A glutamate set in a row of acidic side chains marked the binding site on the target, a DUF465 domain-containing protein from Gammaproteobacteria. Against it lay a helical minibinder of 78 residues. All structures and effects described here were computed, not measured.

Target sequence: MLGENHSLNSDFPELKDTIAALNKNDTTFAEKAKEYEELDKEIRVLELKDAPIDDEAMHQLKHDRAVLKDVLYQRLLSESK

Starting binder: SMAKKVMKKLSKENLEILKKFAKAAGAGEDDEDLLKFVLNFEANEEELKKKFSKEEMKKLYKAVRKANRARRQEVLAQ

Computed backbone of the complex, before any changes:
């Protein structure tokens, strides 16, 4: 379903309750989590489709995914403390 | 606005590519219309592939990718 945080829940299964709470109560977190899910989907689709993307562009997408994942993780840690 | 911030970050070339293809998809060309086109790109992709060459579509994919990156950067700045 659109808008689900499947990728985050898979990455941080021990934080599922925190993810759910922040998605409900923190609009900024929810927006960033949606962006992470959409970026991860973009990368997975490109890898599966033999899409016309060069290695540098794919590297940039994967870097951006890692940055966004870290931002979300730091917010999750701060909430769980 | 988010739309204005996103389009401001794009190169002139990528902005013109978005305008061309948004127009071809029946969308408007102002910043809000272009952002909608980018956000709903998958809904238009298959029809645009029927109208445009593989090479033209590569330019469009790049422009959409750059716009999505600009949007993500604005979201991260919140």
């Amino acid at each position: 379903m659109l808008g689900e945080n499947h990728s985050l829940n898979s990455d941080f299964p021990e934080l599922k309750d925190t993810i759910a709470a922040l998605n409900k109560n923190d609009t900024t977190f929810a927006e960033k989590a949606k962006e992470y899910e959409e970026l991860d989907k973009e990368i997975r689709v490109l890898e599966l489709k033999d899409a016309p993307i060069d290695d540098e562009a794919m590297h940039q997408l994967k870097h951006d995914r890692a940055v966004l994942k870290d931002v979300l993780y730091q917010r999750l840690l701060s909430e769980s403390k | 606005s988010m739309a204005k911030k996103v389009m401001k970050k794009l190169s002139k070339e990528n902005l013109e590519i978005l305008k061309k293809f948004a127009k071809a998809a029946g969308a408007g060309e102002d910043d809000e219309d272009l952002l909608k086109f980018v956000l709903n790109f998958e809904a238009n992709e298959e029809e645009l592939k029927k109208k445009f060459s593989k090479e033209e579509m590569k330019k469009l994919y790049k422009a959409v990718r750059k716009a999505n990156r600009a949007r993500r950067q604005e979201v991260l700045a919140q």

That glutamate was Glu35, and the row continued through the target's Glu38 and Glu42. The binder's fourth helix supplied most of the interface, reaching from these acids to a nonpolar patch at the target's Ile53 and Leu61. Each trial altered the parent sequence, meaning the best binder so far, and swaps were carried forward only where stated.

## Trial 1: Position 71

Per the model, swapping Arg71 to Lys probably boosted affinity greatly. On the fourth helix, arginine had formed salt bridges with the target's Glu35 and Glu38, whereas lysine paired only with Glu35. These contacts did not explain the gain. The variant became the parent sequence.

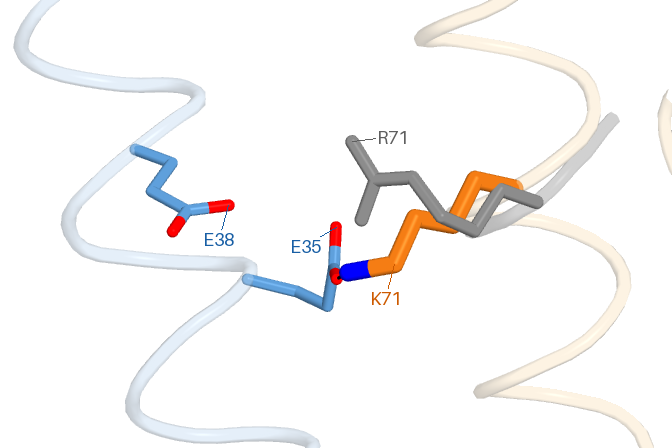
Arg71 to Lys, with the old side chain in gray, the new in orange, and the target's Glu35 and Glu38 in blue. Only one of the repeated predictions is pictured each time, with dashes for its possible hydrogen bonds; only those that persist from model to model count as bonds in the text.

## Trial 2: Positions 71 and 75

With Lys71 to Asn and Val75 to Trp, the complex was predicted to be far less stable. Lysine had paired with the target's Glu35, and valine had rested against Glu31, Lys32 and Glu35. The variant could not be placed reliably. Lost charge, added bulk or both may have been responsible.

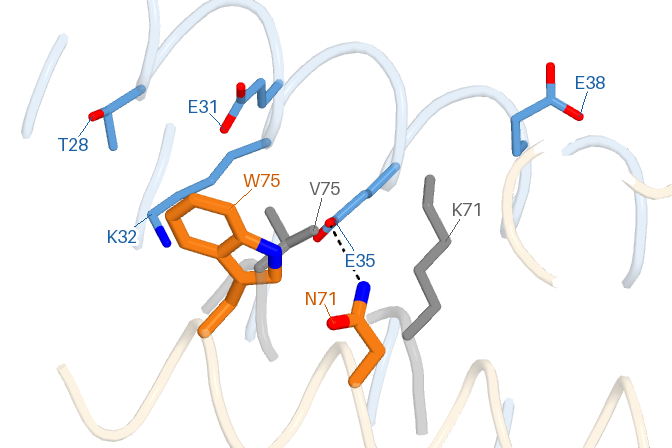
Lys71 to Asn and Val75 to Trp near the target's Glu31, Lys32, Glu35 and Glu38.

## Trial 3: Position 75

Val75 to Asp sent predicted binding sharply downward. Valine's packing gave way to an uncertain binding geometry. A carboxylate here would sit near the target's Glu31 and Glu35, so repulsion was a plausible cause.

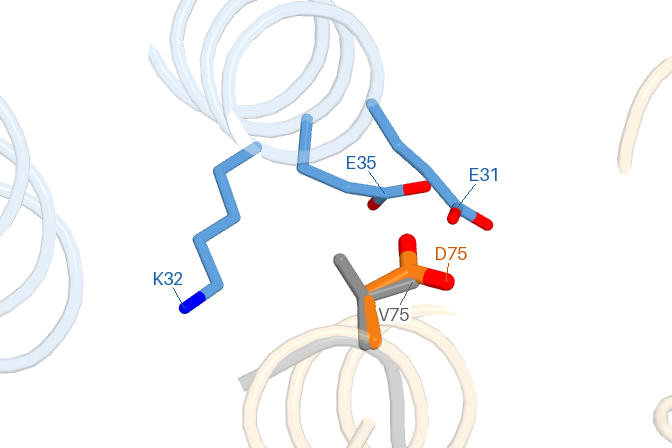
Val75 to Asp, laid onto the parent's pose, beside the target's Glu31, Lys32 and Glu35.

## Trial 4: Positions 69 and 78

Combining Arg69 to Leu with Gln78 to Tyr was expected to make binding much weaker. Arg69 had hydrogen-bonded to the target's Gln60 and paired with Asp64, while the terminal Gln78 only grazed Glu31 and Lys32. No dependable arrangement emerged. Leucine's inability to make those polar contacts seemed the likelier cause, though the swaps were not separated.

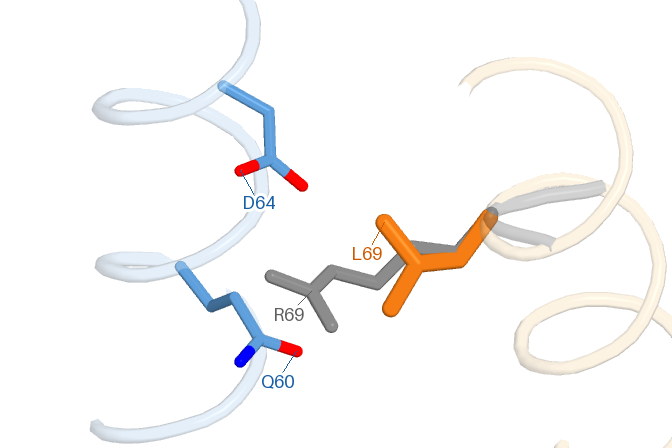
Arg69 to Leu, laid onto the parent's pose, beside the target's Gln60 and Asp64.

## Trial 5: Position 65

Arg65 to Lys made the design bind far worse in the model. Arginine had lain against the target's Ile53 and Leu61, and with lysine the binder found no convincing placement. Since charge was conserved, the patch probably favored arginine's broad, flat end as a packing surface.

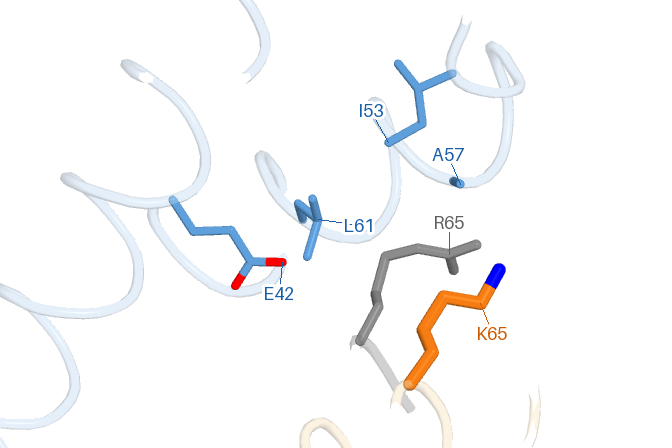
Arg65 to Lys near the target's Glu42, Ile53, Ala57 and Leu61.

## Trial 6: Position 2

Met2 to Lys left the computed stability of the complex about unchanged. Methionine, on the first helix, had made no lasting contact, whereas lysine paired with the target's Glu31. The binder's Arg65 also reached the target's Ala57. Peripheral salt bridges often barely repay the cost of displacing water, which may have applied here.

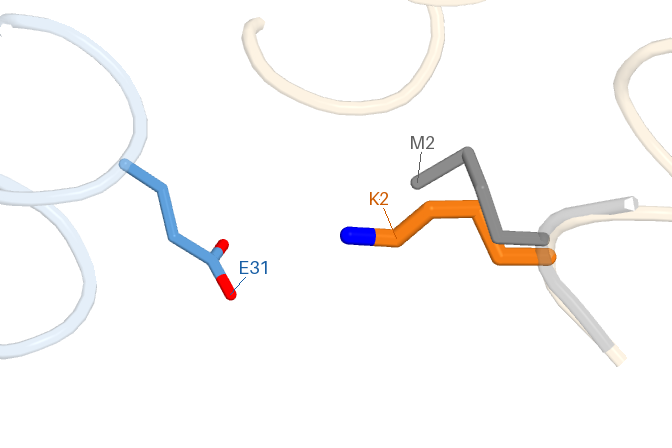
Met2 to Lys beside the target's Glu31.

## Trial 7: Positions 42 and 75

Per the model, the binder swaps Glu42 to Asp and Val75 to Ile probably lowered affinity. The shorter acid, on the third helix, lost the salt bridge to the target's Lys41, while isoleucine kept valine's partners. The binder also shifted, and its Arg65 left the target's Leu61. Neither swap could be blamed alone.

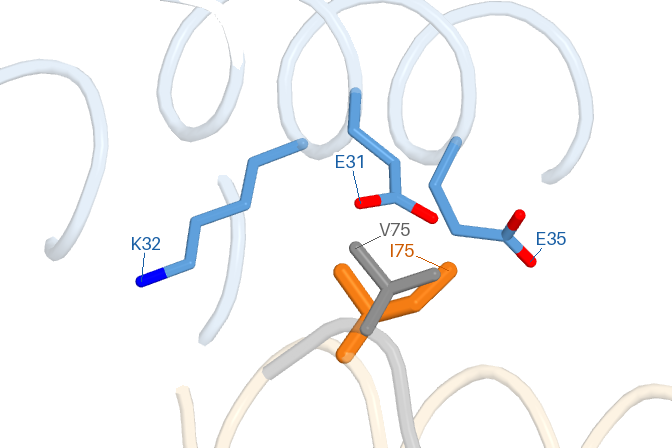
Val75 to Ile beside the target's Glu31, Lys32 and Glu35.

## Trial 8: Position 78

After Gln78 to Ser, the complex was predicted to be about as stable as before. Both side chains merely brushed the target's Glu31 and Lys32, with serine also skimming Thr28. The binder's last residue apparently contributed little.

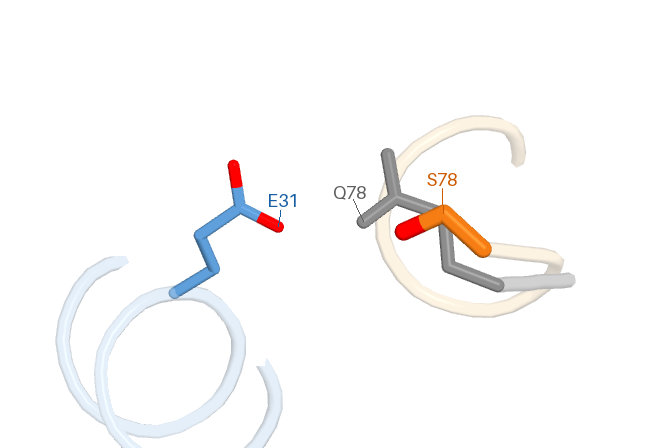
Gln78 to Ser near the target's Glu31.

## Trial 9: Position 45

Glu45 to Tyr moved predicted binding downward. This third-helix glutamate had paired with the target's Lys49, and tyrosine found no stable partner. The binder's Arg65 also traded the target's Ile53 for Ala57. The result suggested that an acid was useful opposite this lysine.

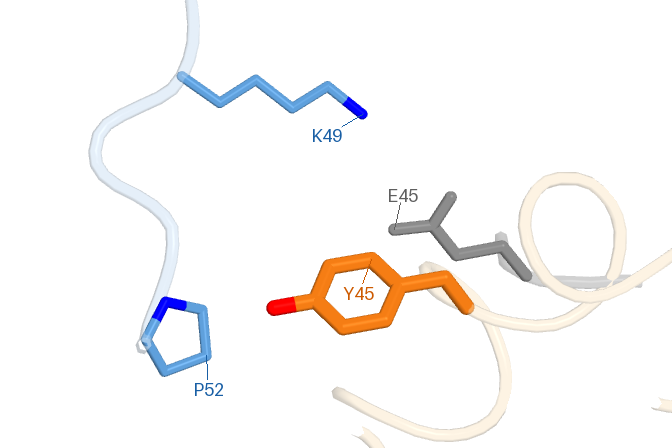
Glu45 to Tyr near the target's Lys49 and Pro52.

## Trial 10: Position 71

Swapping Lys71 to Tyr was expected to weaken binding greatly. The ring leaned on the target's Glu35 and hydrogen-bonded to Glu31, but the salt bridge to Glu35 was gone. The binder's Arg72 also lost its bridge to the target's Asp64. New hydrogen bonds from binder Gln78 to target Glu31 and Lys32 seemingly could not replace the charge pairs.

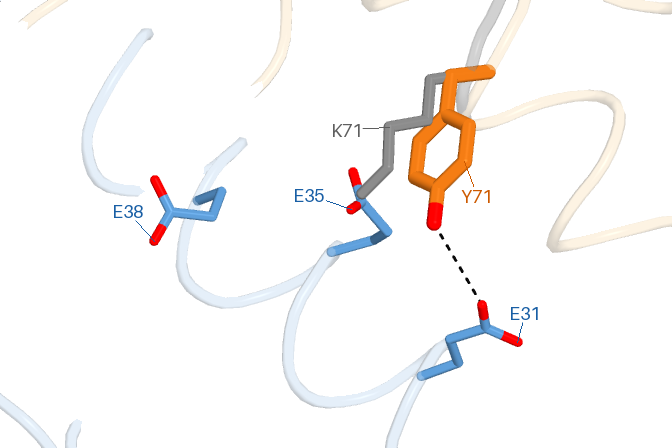
Lys71 to Tyr beside the target's Glu31, Glu35 and Glu38.

## Trial 11: Position 65

Arg65 to Tyr made the design bind better in the model. Tyrosine kept the target's Ile53 and Leu61 and added Ala57, consistent with an uncharged ring suiting a nonpolar patch. Elsewhere, binder Tyr61 met target Pro52, while binder Val75 drew away from target Glu31 and Lys32. The swap entered the parent sequence.

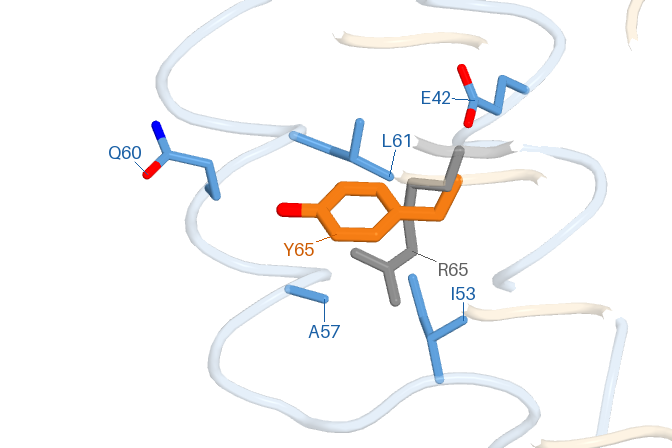
Arg65 to Tyr near the target's Ile53, Ala57, Gln60 and Leu61.

## Trial 12: Positions 39 and 62

Leu39 to Arg with Lys62 to Tyr stabilized the modelled complex. Leucine, on the third helix, had lacked a steady partner, whereas arginine paired with the target's Glu35. Position 62 only grazed the target's Ile53 before and after.

The binder's Glu42, Tyr61 and Val75 gained packing against the target's Val45, Lys49 and Glu31, respectively, while Lys71 lost a bridge it had made in the latest parent to the target's Glu38. Arg39 offered the more direct explanation, but its effect was not isolated. Both swaps were carried forward.

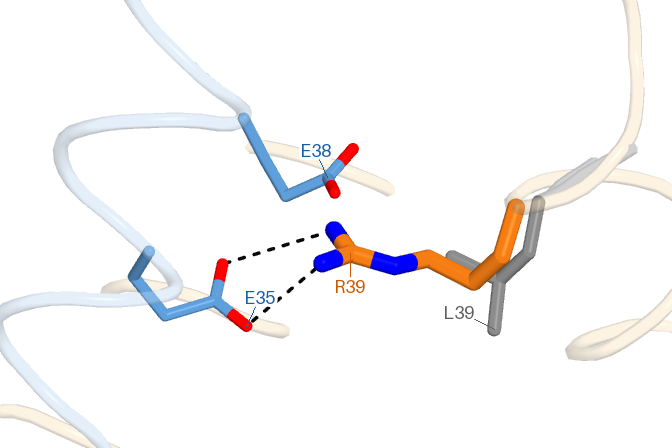
Leu39 to Arg beside the target's Glu35 and Glu38.

## Trial 13: Position 71

Per the model, Lys71 to Arg probably did little to affinity. Arginine kept the bridge to the target's Glu35 and added Glu38. The binder's Arg39 also reached Glu38, but came near the like charge of the target's Lys34. Lysine's large advantage in the first trial thus appeared to depend on the surrounding sequence.

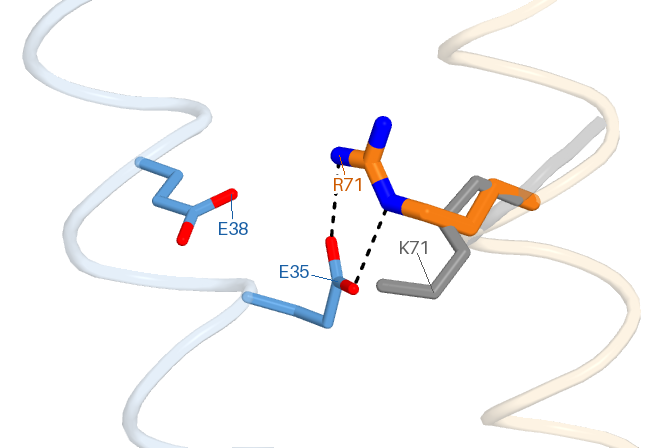
Lys71 to Arg beside the target's Glu35 and Glu38.

## Trial 14: Position 78

With Gln78 to Lys, the complex was predicted to remain about as stable. A hydrogen bond to the target's Glu31 became a salt bridge, while the binder's Tyr61 and Asn68 lost their respective packing against the target's Lys49 and Glu42. As at position 2, pairing with Glu31 brought no evident net benefit.

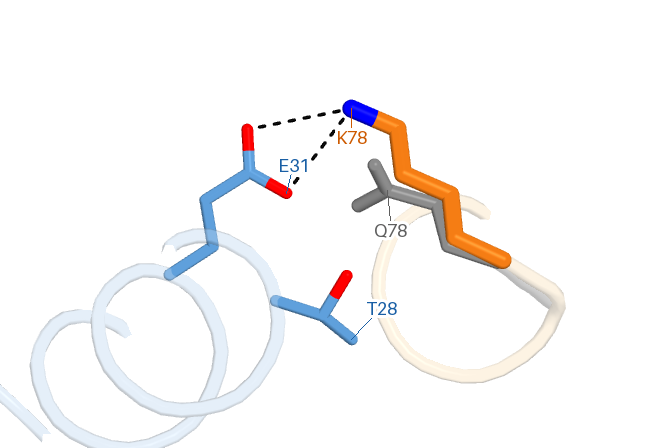
Gln78 to Lys near the target's Thr28 and Glu31.

## Trial 15: Position 72

Arg72 to Lys drove predicted binding steeply downward. Arginine had stretched across the target's Glu35 and Leu39 to pair with its Glu42, and the variant had no trustworthy docking position. Charge alone seemed insufficient, perhaps because lysine lacks arginine's reach and its fan of hydrogen-bond donors.

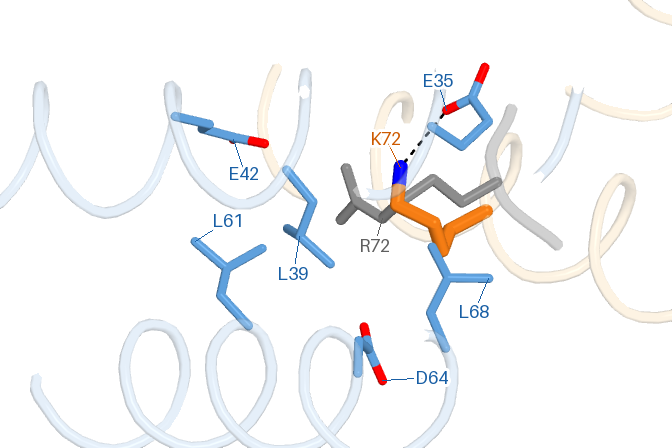
Arg72 to Lys among the target's Glu35, Leu39, Glu42 and Asp64.

## Trial 16: Position 69

Arg69 to Thr was expected to make binding weaker. Arginine had rested on the target's Gln60 and paired with Asp64, whereas the short threonine scarcely reached Leu61. Other charges regrouped: binder Arg72 took up Asp64, Arg39 moved from target Glu35 to Glu38, and Lys71 also gained Glu38. This may have cushioned the loss.

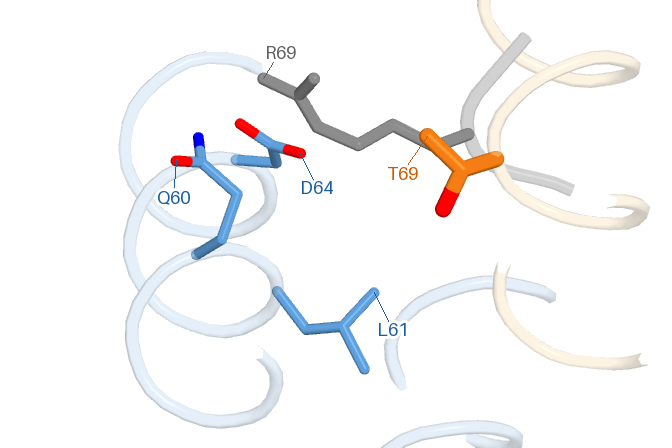
Arg69 to Thr near the target's Gln60, Leu61 and Asp64.

## Trial 17: Position 65

Tyr65 to Arg made the design bind worse in the model. Arginine retained the target's Ile53 and Leu61 but lost Ala57, and the binder's Glu42, Tyr61 and Asn68 each lost packing. New contacts from binder Arg72 and Leu76 to target Asp64 and Val71 apparently did not compensate, supporting the earlier preference for a ring.

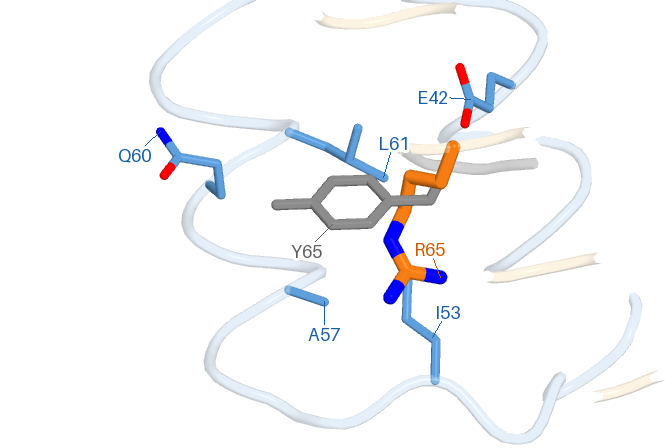
Tyr65 to Arg near the target's Ile53, Ala57, Gln60 and Leu61.

## What the target favored

The best design came from trial 12 and carried Leu39 to Arg, Lys62 to Tyr, Arg65 to Tyr and Arg71 to Lys. Its interface was modelled with confidence, and it was predicted to bind far better than the start.

Final binder: SMAKKVMKKLSKENLEILKKFAKAAGAGEDDEDLLKFVRNFEANEEELKKKFSKEEMKKLYYAVYKANRAKRQEVLAQ

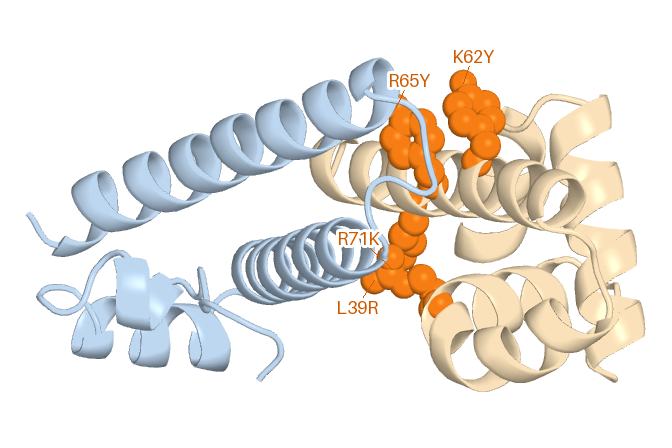
The final complex, with the target in pale blue, the binder in pale orange and side chains that differ from the start as orange spheres.

The predictions favored a fourth helix that met the target's acids with positive charge: arginine at 72 opposite Glu42, arginine at 69 opposite Asp64, and lysine at 71 opposite Glu35, with arginine matching that lysine only in the final background. For packing, they preferred tyrosine at 65, over the target's Ile53, Ala57 and Leu61, and a compact valine at 75. On the third helix, they favored Glu45 opposite the target's Lys49. Binder Glu42 and Arg39 also looked useful, though both were tested only in paired swaps.

The changes to avoid, on these predictions, were lysine at 65 or 72, an acid at 75, and loss of charge at 45, 69 or 71. Positions 2 and 78 tolerated the single swaps tried, but extra salt bridges from them to the target's Glu31 left predicted binding essentially unchanged.